The surface covered by the binder lay mostly on the strands of its target, a DUF424 domain-containing protein from Candidatus Altarchaeales. One strand offered an exposed backbone edge, and nearby, two aromatic residues on a helix joined a mixture of hydrophobic and polar side chains.

Here is the target sequence: MVAACEKSLIGKTFKEGKITLKVTEGFYKGEEISEDKLLELLKKATIANLVGKPVDLAINHNLVDEDGVMEISGIKYAQIFVMK

The binder was a 125-residue nanobody, which began as: QVQLVESGGGLVQAGGSLRLSCAASGSVSIIPIFGWYRQAPGKQRELVAAINLAGLELYADSVKGRFTISRGNAKNTVYLQMNSLSVEDTAVYYCAAIPLSRRAPFNPNVEYDYWGQGTQVTVSS

Computed backbone of the complex, before any changes:
């Protein structure tokens, strides 16, 4: 399972309508990695949870359907399921 | 499979607070989605709040700002902090869970696979 977001979002909370997104350290804190390395991890992951810029990367590489992207106060969230 | 056990229900004065707990046990991997539902007498069961592993929380309009859903350190425990309670919050509260194998989206209309037996919350005026 992969969890990725840009470092600046860790610890922040975003609210819109009925939805609240908390970018918790316990779930998102990890190594800083390059986009190329992130793409490698996403291709191997069974499940990925992406917040912010990693969502744009996933969209640009056709790893997530636009219907699977949520936006909360301008912050994008996506969940990716990889079958293999 | 998964068993869900609620606790923390009881009688409370209007304006008061309660904290419900739910623990998942059995042959469980981590549970990605928990929900709290409630059913008042003569009414349909309704979603109160939901939470996933990724930090998304969802609340019914009737409880927004008063109730807070959270996950425990063990990650297979979920809580519902209920503040500013009124008589309209009187109901049986149910813990519900969706297993990882379901690959379920996080939204208010998703079906839950596992259910607890419920805990009564009664708010007196």

We will go through a ranked series of variants, comparing each with the parent sequence, meaning the best design up to that point. Nothing was measured at the bench: the structures and all effects on binding were computed. Numbering runs sequentially along each chain and follows no antibody scheme.

## Trial 1: L56→K

Predicted binding after L56→K was worse than that of the parent sequence. This CDR2 leucine had rested against the target's L21 and Y77, and with lysine the binder could not be placed reliably. The likely difficulty was the cost of burying a charge among hydrophobic neighbours.

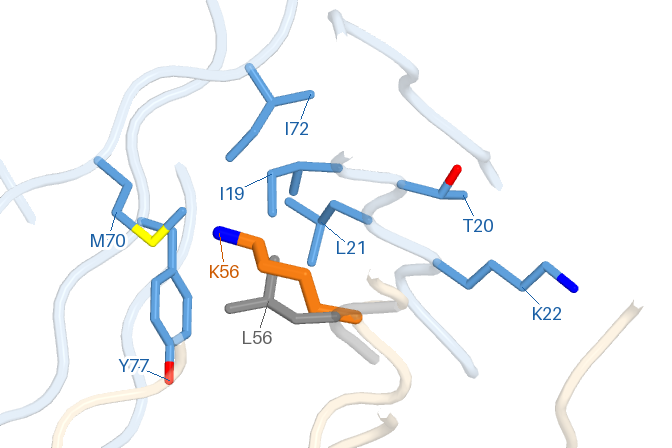
L56→K is laid onto the parent's pose near target L21 and Y77, with the old side chain gray, the new one orange and target residues blue. Dashes in these pictures mark polar contacts in a single prediction; the text goes by what most predictions agree on, which may be fewer bonds.

## Trial 2: G55→M

Against the target, the G55→M variant was predicted to perform on par with the parent sequence. This CDR2 position kept its backbone hydrogen bond to target K22, while methionine added packing against K22 and F27. So there was room for a side chain, but the extra contact brought no clear benefit, and glycine stayed.

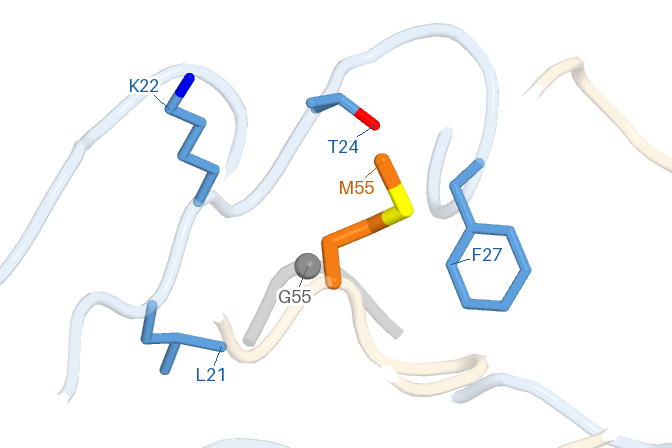
G55→M is shown with target K22 and F27.

## Trial 3: A54→I

The A54→I variant was expected to bind more weakly than the parent sequence. This CDR2 alanine had sat against target N49 and Y77, its backbone hydrogen-bonded to Y28. Isoleucine left the binding arrangement uncertain, perhaps because a larger, branched side chain could not fit so close to the target.

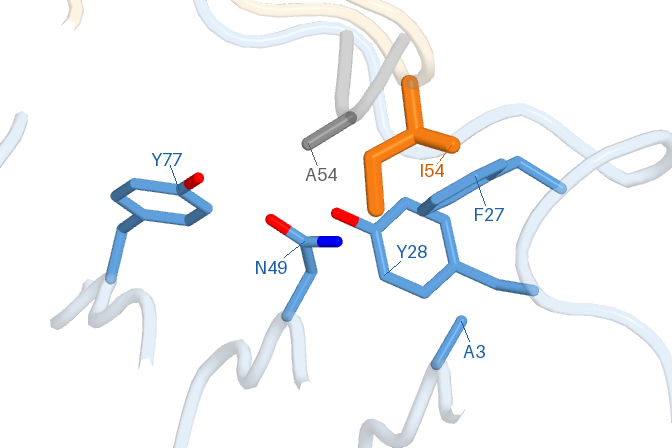
A54→I is overlaid on the parent's pose beside target Y28, N49 and Y77.

## Trial 4: L100→G

Now consider L100→G, in CDR3, whose computed binding was weaker than that of the parent sequence. Leucine had made a hydrophobic contact with target I47, and no dependable complex emerged without it. Glycine removed that side chain and may also have loosened the loop.

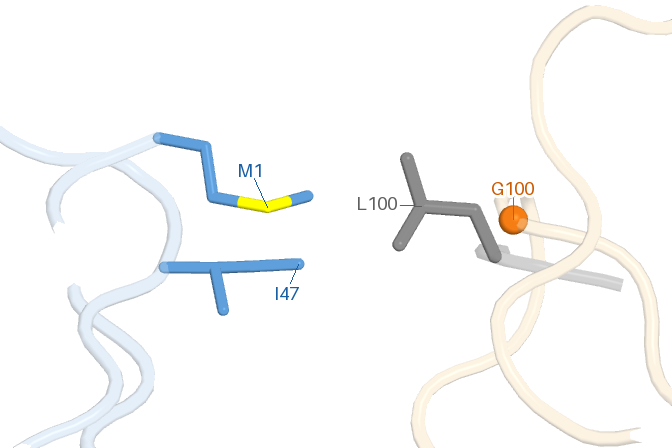
L100→G is placed on the parent's pose near target M1 and I47.

## Trial 5: A54→E + G55→E

Carrying A54→E + G55→E, the binder formed a weaker predicted interaction than the parent sequence did. The original residues had made backbone hydrogen bonds to target Y28 and K22, whereas the glutamates had no trustworthy placement. Bulk and adjacent negative charges were both plausible burdens, though we cannot divide the blame between the edits.

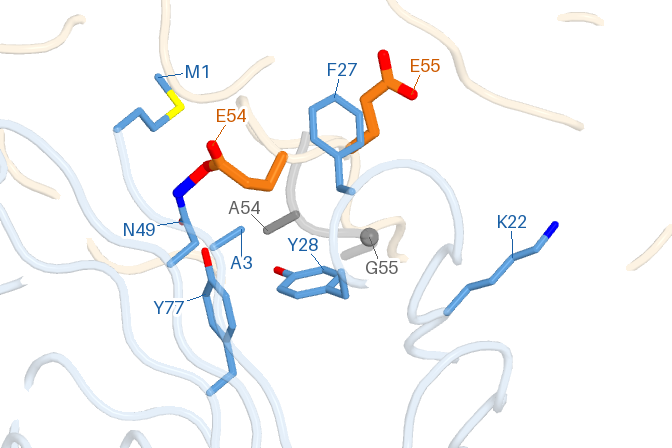
A54→E + G55→E is shown with target K22, F27, Y28 and N49.

## Trial 6: A54→D

After A54→D, modelled binding was worse than that of the parent sequence. Alanine's fit against target N49 and Y77 gave way to an unresolved arrangement. Since both a hydrophobic and an acidic replacement had now fared poorly, limited space looked like the common cause, with charge a possible further cost.

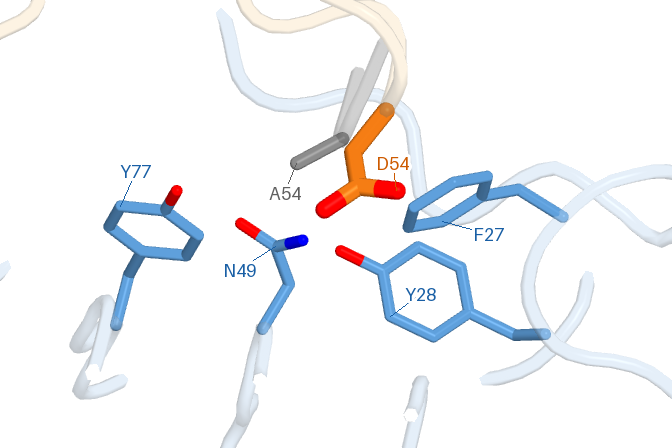
A54→D is laid onto the parent's pose among target F27, Y28, N49 and Y77.

## Trial 7: L53→I

The L53→I variant performed about as well as the parent sequence in the predictions. At this CDR2 position, both leucine and isoleucine lay against target M1 and F27. That hydrophobic patch seemed indifferent to where the side chain branched, and leucine was retained.

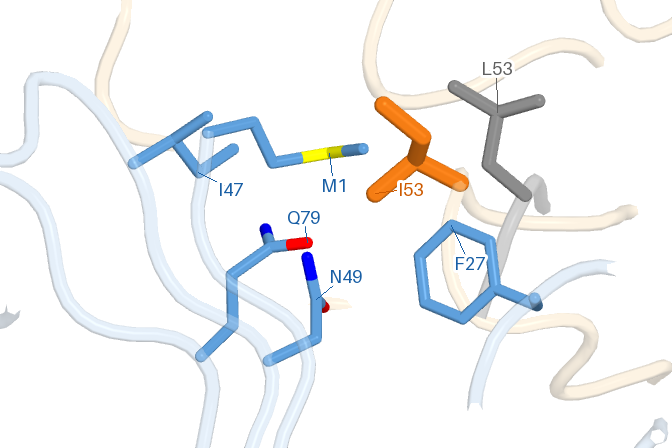
L53→I appears beside target M1 and F27.

## Trial 8: E57→S + L58→E

The E57→S + L58→E variant was expected to show binding on par with the parent sequence. In CDR2, serine preserved the backbone hydrogen bond to target T20 but lost the packing and salt bridge with K22. Next door, glutamate kept leucine's contact with target I19 and also reached K18. A loss and a gain may have cancelled, and neither edit was carried forward.

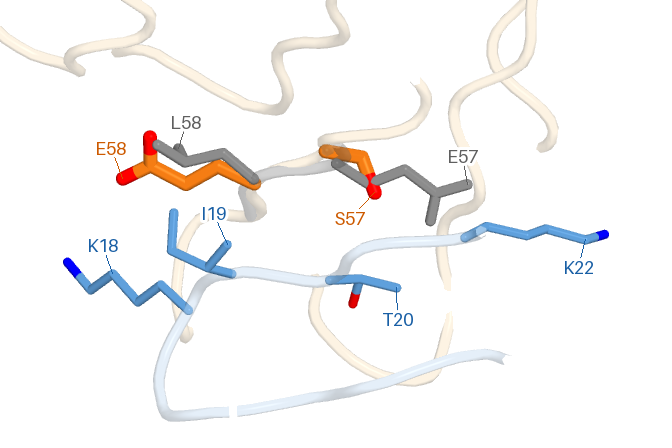
E57→S + L58→E is shown along target K18, I19, T20 and K22.

## Trial 9: A54→G + L100→V

Turning to A54→G + L100→V, predicted binding was far stronger than that of the parent sequence. Glycine kept the backbone hydrogen bond to target Y28 while giving up alanine's packing against N49 and Y77. In CDR3, valine touched target F81 as well as I47.

Glycine may have eased a tight fit, and valine may have suited its hydrophobic patch, but this trial could not separate the two. Both edits entered the new parent sequence.

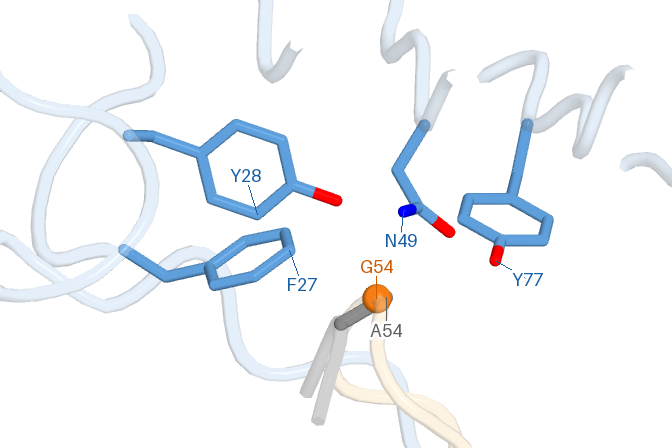
A54→G is shown with target F27, Y28, N49 and Y77.

## Trial 10: Y59→E

With Y59→E, the binder formed a stronger modelled interaction than the parent sequence did. In that parent, the CDR2 tyrosine only grazed target K18, whereas the glutamate variant paired with it through a hydrogen bond between backbones. The starting design had made this bond with tyrosine, so glutamate was not required for it, but perhaps helped the segment settle against the target. The edit was kept.

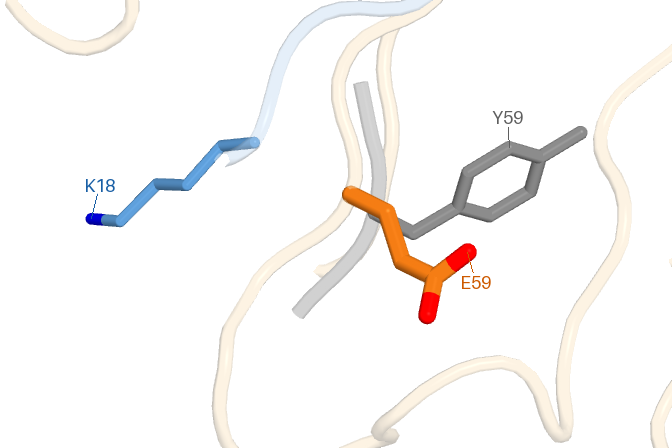
Y59→E appears next to target K18.

## Trial 11: G55→Q + E57→I

Computed binding after G55→Q + E57→I was worse than that of the parent sequence. Both positions held their backbone hydrogen bonds, and glutamine added packing against target K22 and F27. Isoleucine still touched K22 but could not form a salt bridge. That loss was a reasonable suspect, although trial 8 had tolerated it in another setting and the glutamine could also have contributed.

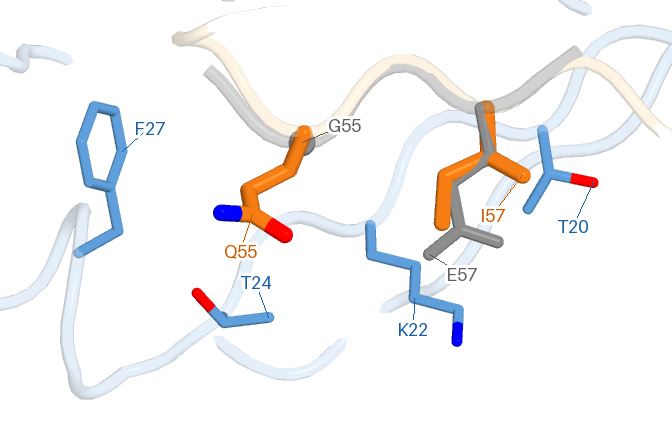
G55→Q + E57→I is shown with target T20, K22 and F27.

## Trial 12: L53→K + G55→R

Against the target, the L53→K + G55→R variant was predicted to perform far worse than the parent sequence. Leucine had lightly brushed target M1, F27, N49 and Q79, and glycine had paired with the backbone of K22. The variant found no convincing position. Two long, positive side chains probably sat poorly near a partly hydrophobic surface and a lysine, though neither edit was tried alone.

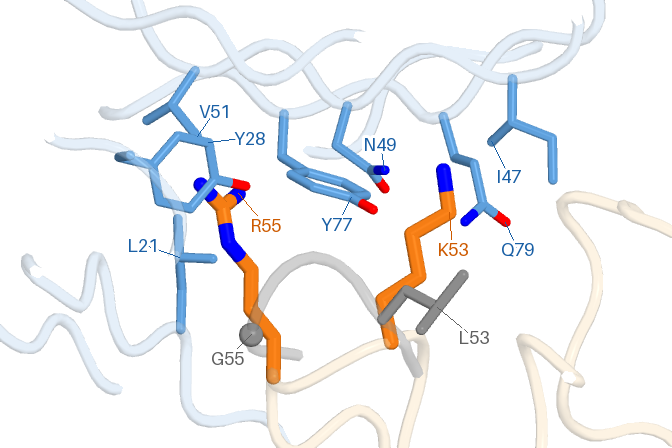
L53→K + G55→R is overlaid on the parent's pose near target Y28, N49, Y77 and Q79.

## Trial 13: G54→D

The G54→D variant was expected to bind far more weakly than the parent sequence. Glycine's backbone had bonded to target Y28, while the aspartate complex was too uncertain for its contacts to be read. As in trial 6, the likely explanation was a charged group forced into very little space.

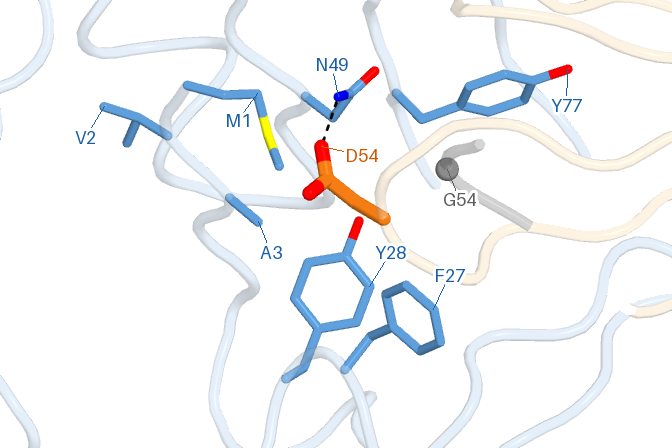
G54→D is shown among target F27, Y28, N49 and Y77.

## Trial 14: P32→N

For P32→N, over in CDR1, modelled binding was stronger than that of the parent sequence. Proline had scarcely reached target Q79, but asparagine formed a hydrogen bond with it, a natural pairing for two polar residues. Elsewhere, the binder's I30 gained packing against target M1, and the backbone of its G54 bonded to target N49. Replacing a rigid proline may therefore have let the wider interface adjust. This variant became the parent sequence.

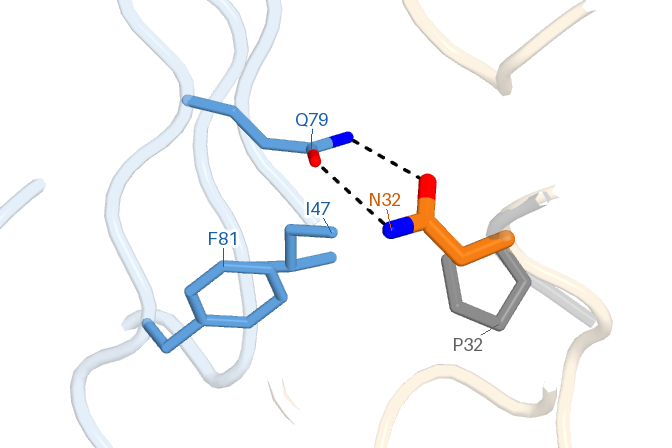
P32→N appears with target I47, Q79 and F81.

## Trial 15: E57→D

Carrying E57→D, the binder made a weaker predicted interaction than the parent sequence did. The backbone hydrogen bond to target T20 survived, but the packing and salt bridge with K22 disappeared. Notice that the charge had not changed. Aspartate is one methylene shorter, and it apparently lacked the reach.

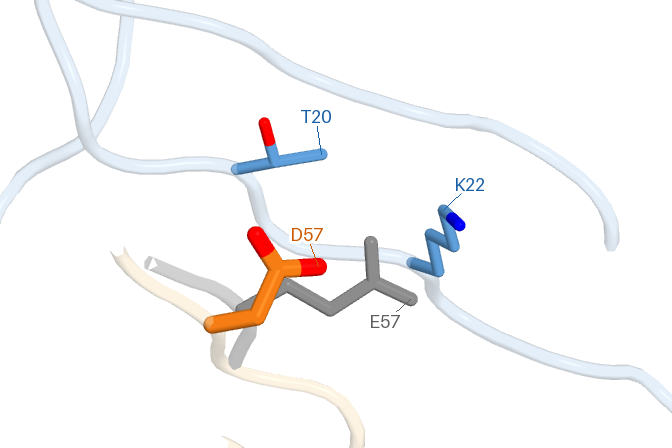
E57→D is shown beside target T20 and K22.

## Trial 16: I30→L + L56→D

After I30→L + L56→D, predicted binding was far worse than that of the parent sequence. The CDR1 isoleucine had touched target M1, and L56 had nestled among target L21, M70, I72 and Y77. The variant yielded no reliable arrangement. A charge in that hydrophobic pocket was the likelier cause, echoing trial 1, but an effect of I30→L could not be excluded.

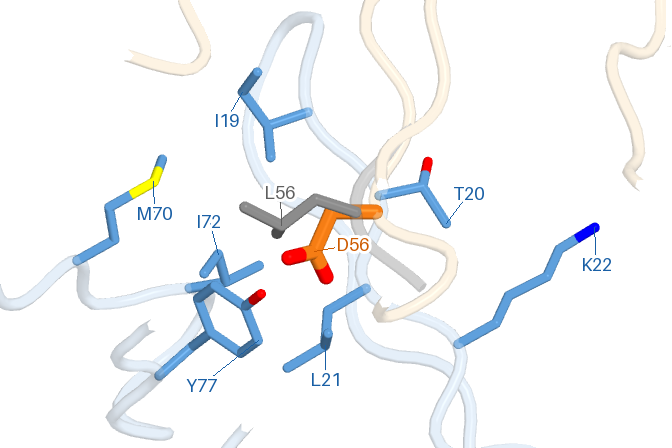
L56→D is laid onto the parent's pose among target L21, M70, I72 and Y77.

## Trial 17: L56→F

The L56→F variant performed worse than the parent sequence in the calculations. Phenylalanine kept leucine's neighbours on the target and added I19, while the binder's F106 gained contact with target M70. These contacts did not explain the decline; possibly the rigid ring fitted the pocket less comfortably.

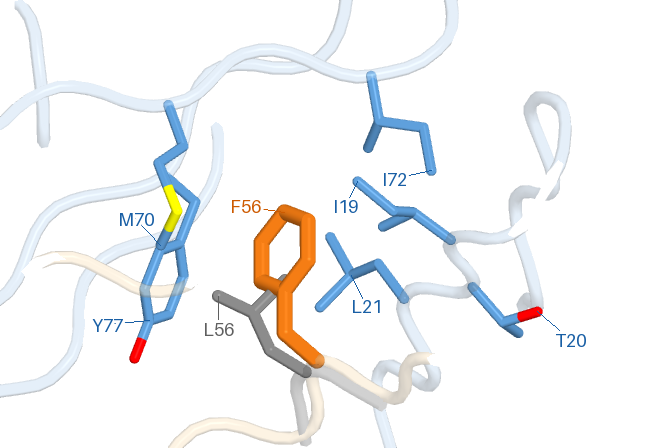
L56→F is shown with target I19, L21, M70, I72 and Y77.

## Trial 18: L58→D + V100→L

The L58→D + V100→L variant was expected to bind about as well as the parent sequence. Aspartate stayed against target I19 and added a salt bridge to K18. Leucine kept target I47 but lost F81, and the backbone bond from binder G54 to target N49 also went. The gains and losses may have balanced, and neither edit was adopted.

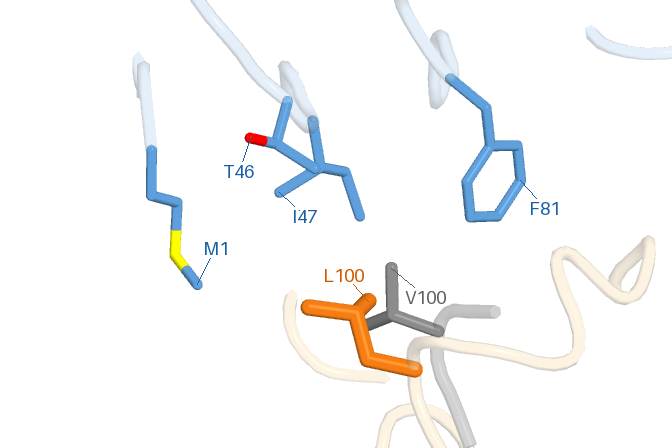
V100→L appears with target I47 and F81.

## The best design and what the target favored

The best design overall came from trial 14: QVQLVESGGGLVQAGGSLRLSCAASGSVSIINIFGWYRQAPGKQRELVAAINLGGLELEADSVKGRFTISRGNAKNTVYLQMNSLSVEDTAVYYCAAIPVSRRAPFNPNVEYDYWGQGTQVTVSS

It carried P32→N + A54→G + Y59→E + L100→V, and its predicted binding was far better than that of the starting design.

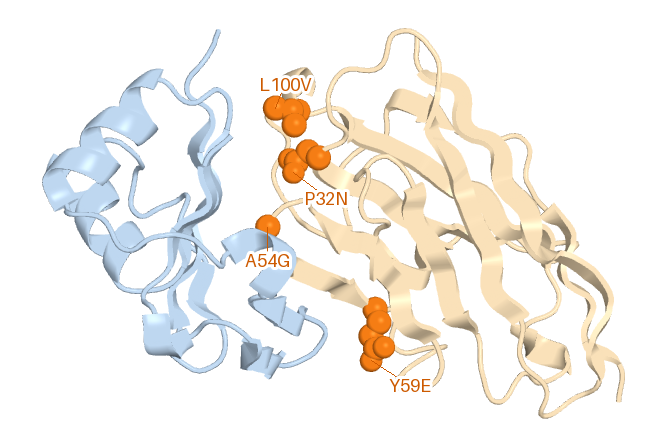
The whole final complex is shown with the target pale blue, the binder pale orange and the side chains that differ from the start as orange spheres.

So what did this target want from a binder? The predictions favored a CDR2 running along the exposed strand, with the backbones of binder positions 55, 57 and 59 bonded to target K22, T20 and K18. Within that stretch, they favored leucine at 56 for the hydrophobic pocket, glutamate at 57 to reach K22, and glutamate over tyrosine at 59. Position 54 called for a very small residue, with glycine in the best design, although its gain was never separated from that of valine at 100.

Around this core, the predictions preferred asparagine at binder position 32, bonding to target Q79, and an aliphatic side chain at 100 against target I47. The binder's I30 and L53 covered target M1, while its R103, never varied, bonded to the backbone at the target's C-terminus. There was some latitude: isoleucine at 53, methionine at 55 and, in paired edits, an acidic residue at 58 all gave comparable results.

The things to avoid, by these predictions, were anything larger than alanine at 54, a charge or phenylalanine at 56, a shorter acid at 57, glycine at 100, and positive charges at 53 and 55 together. Extra contact alone was no guarantee of better predicted binding; the size and chemistry of each side chain had to suit its place.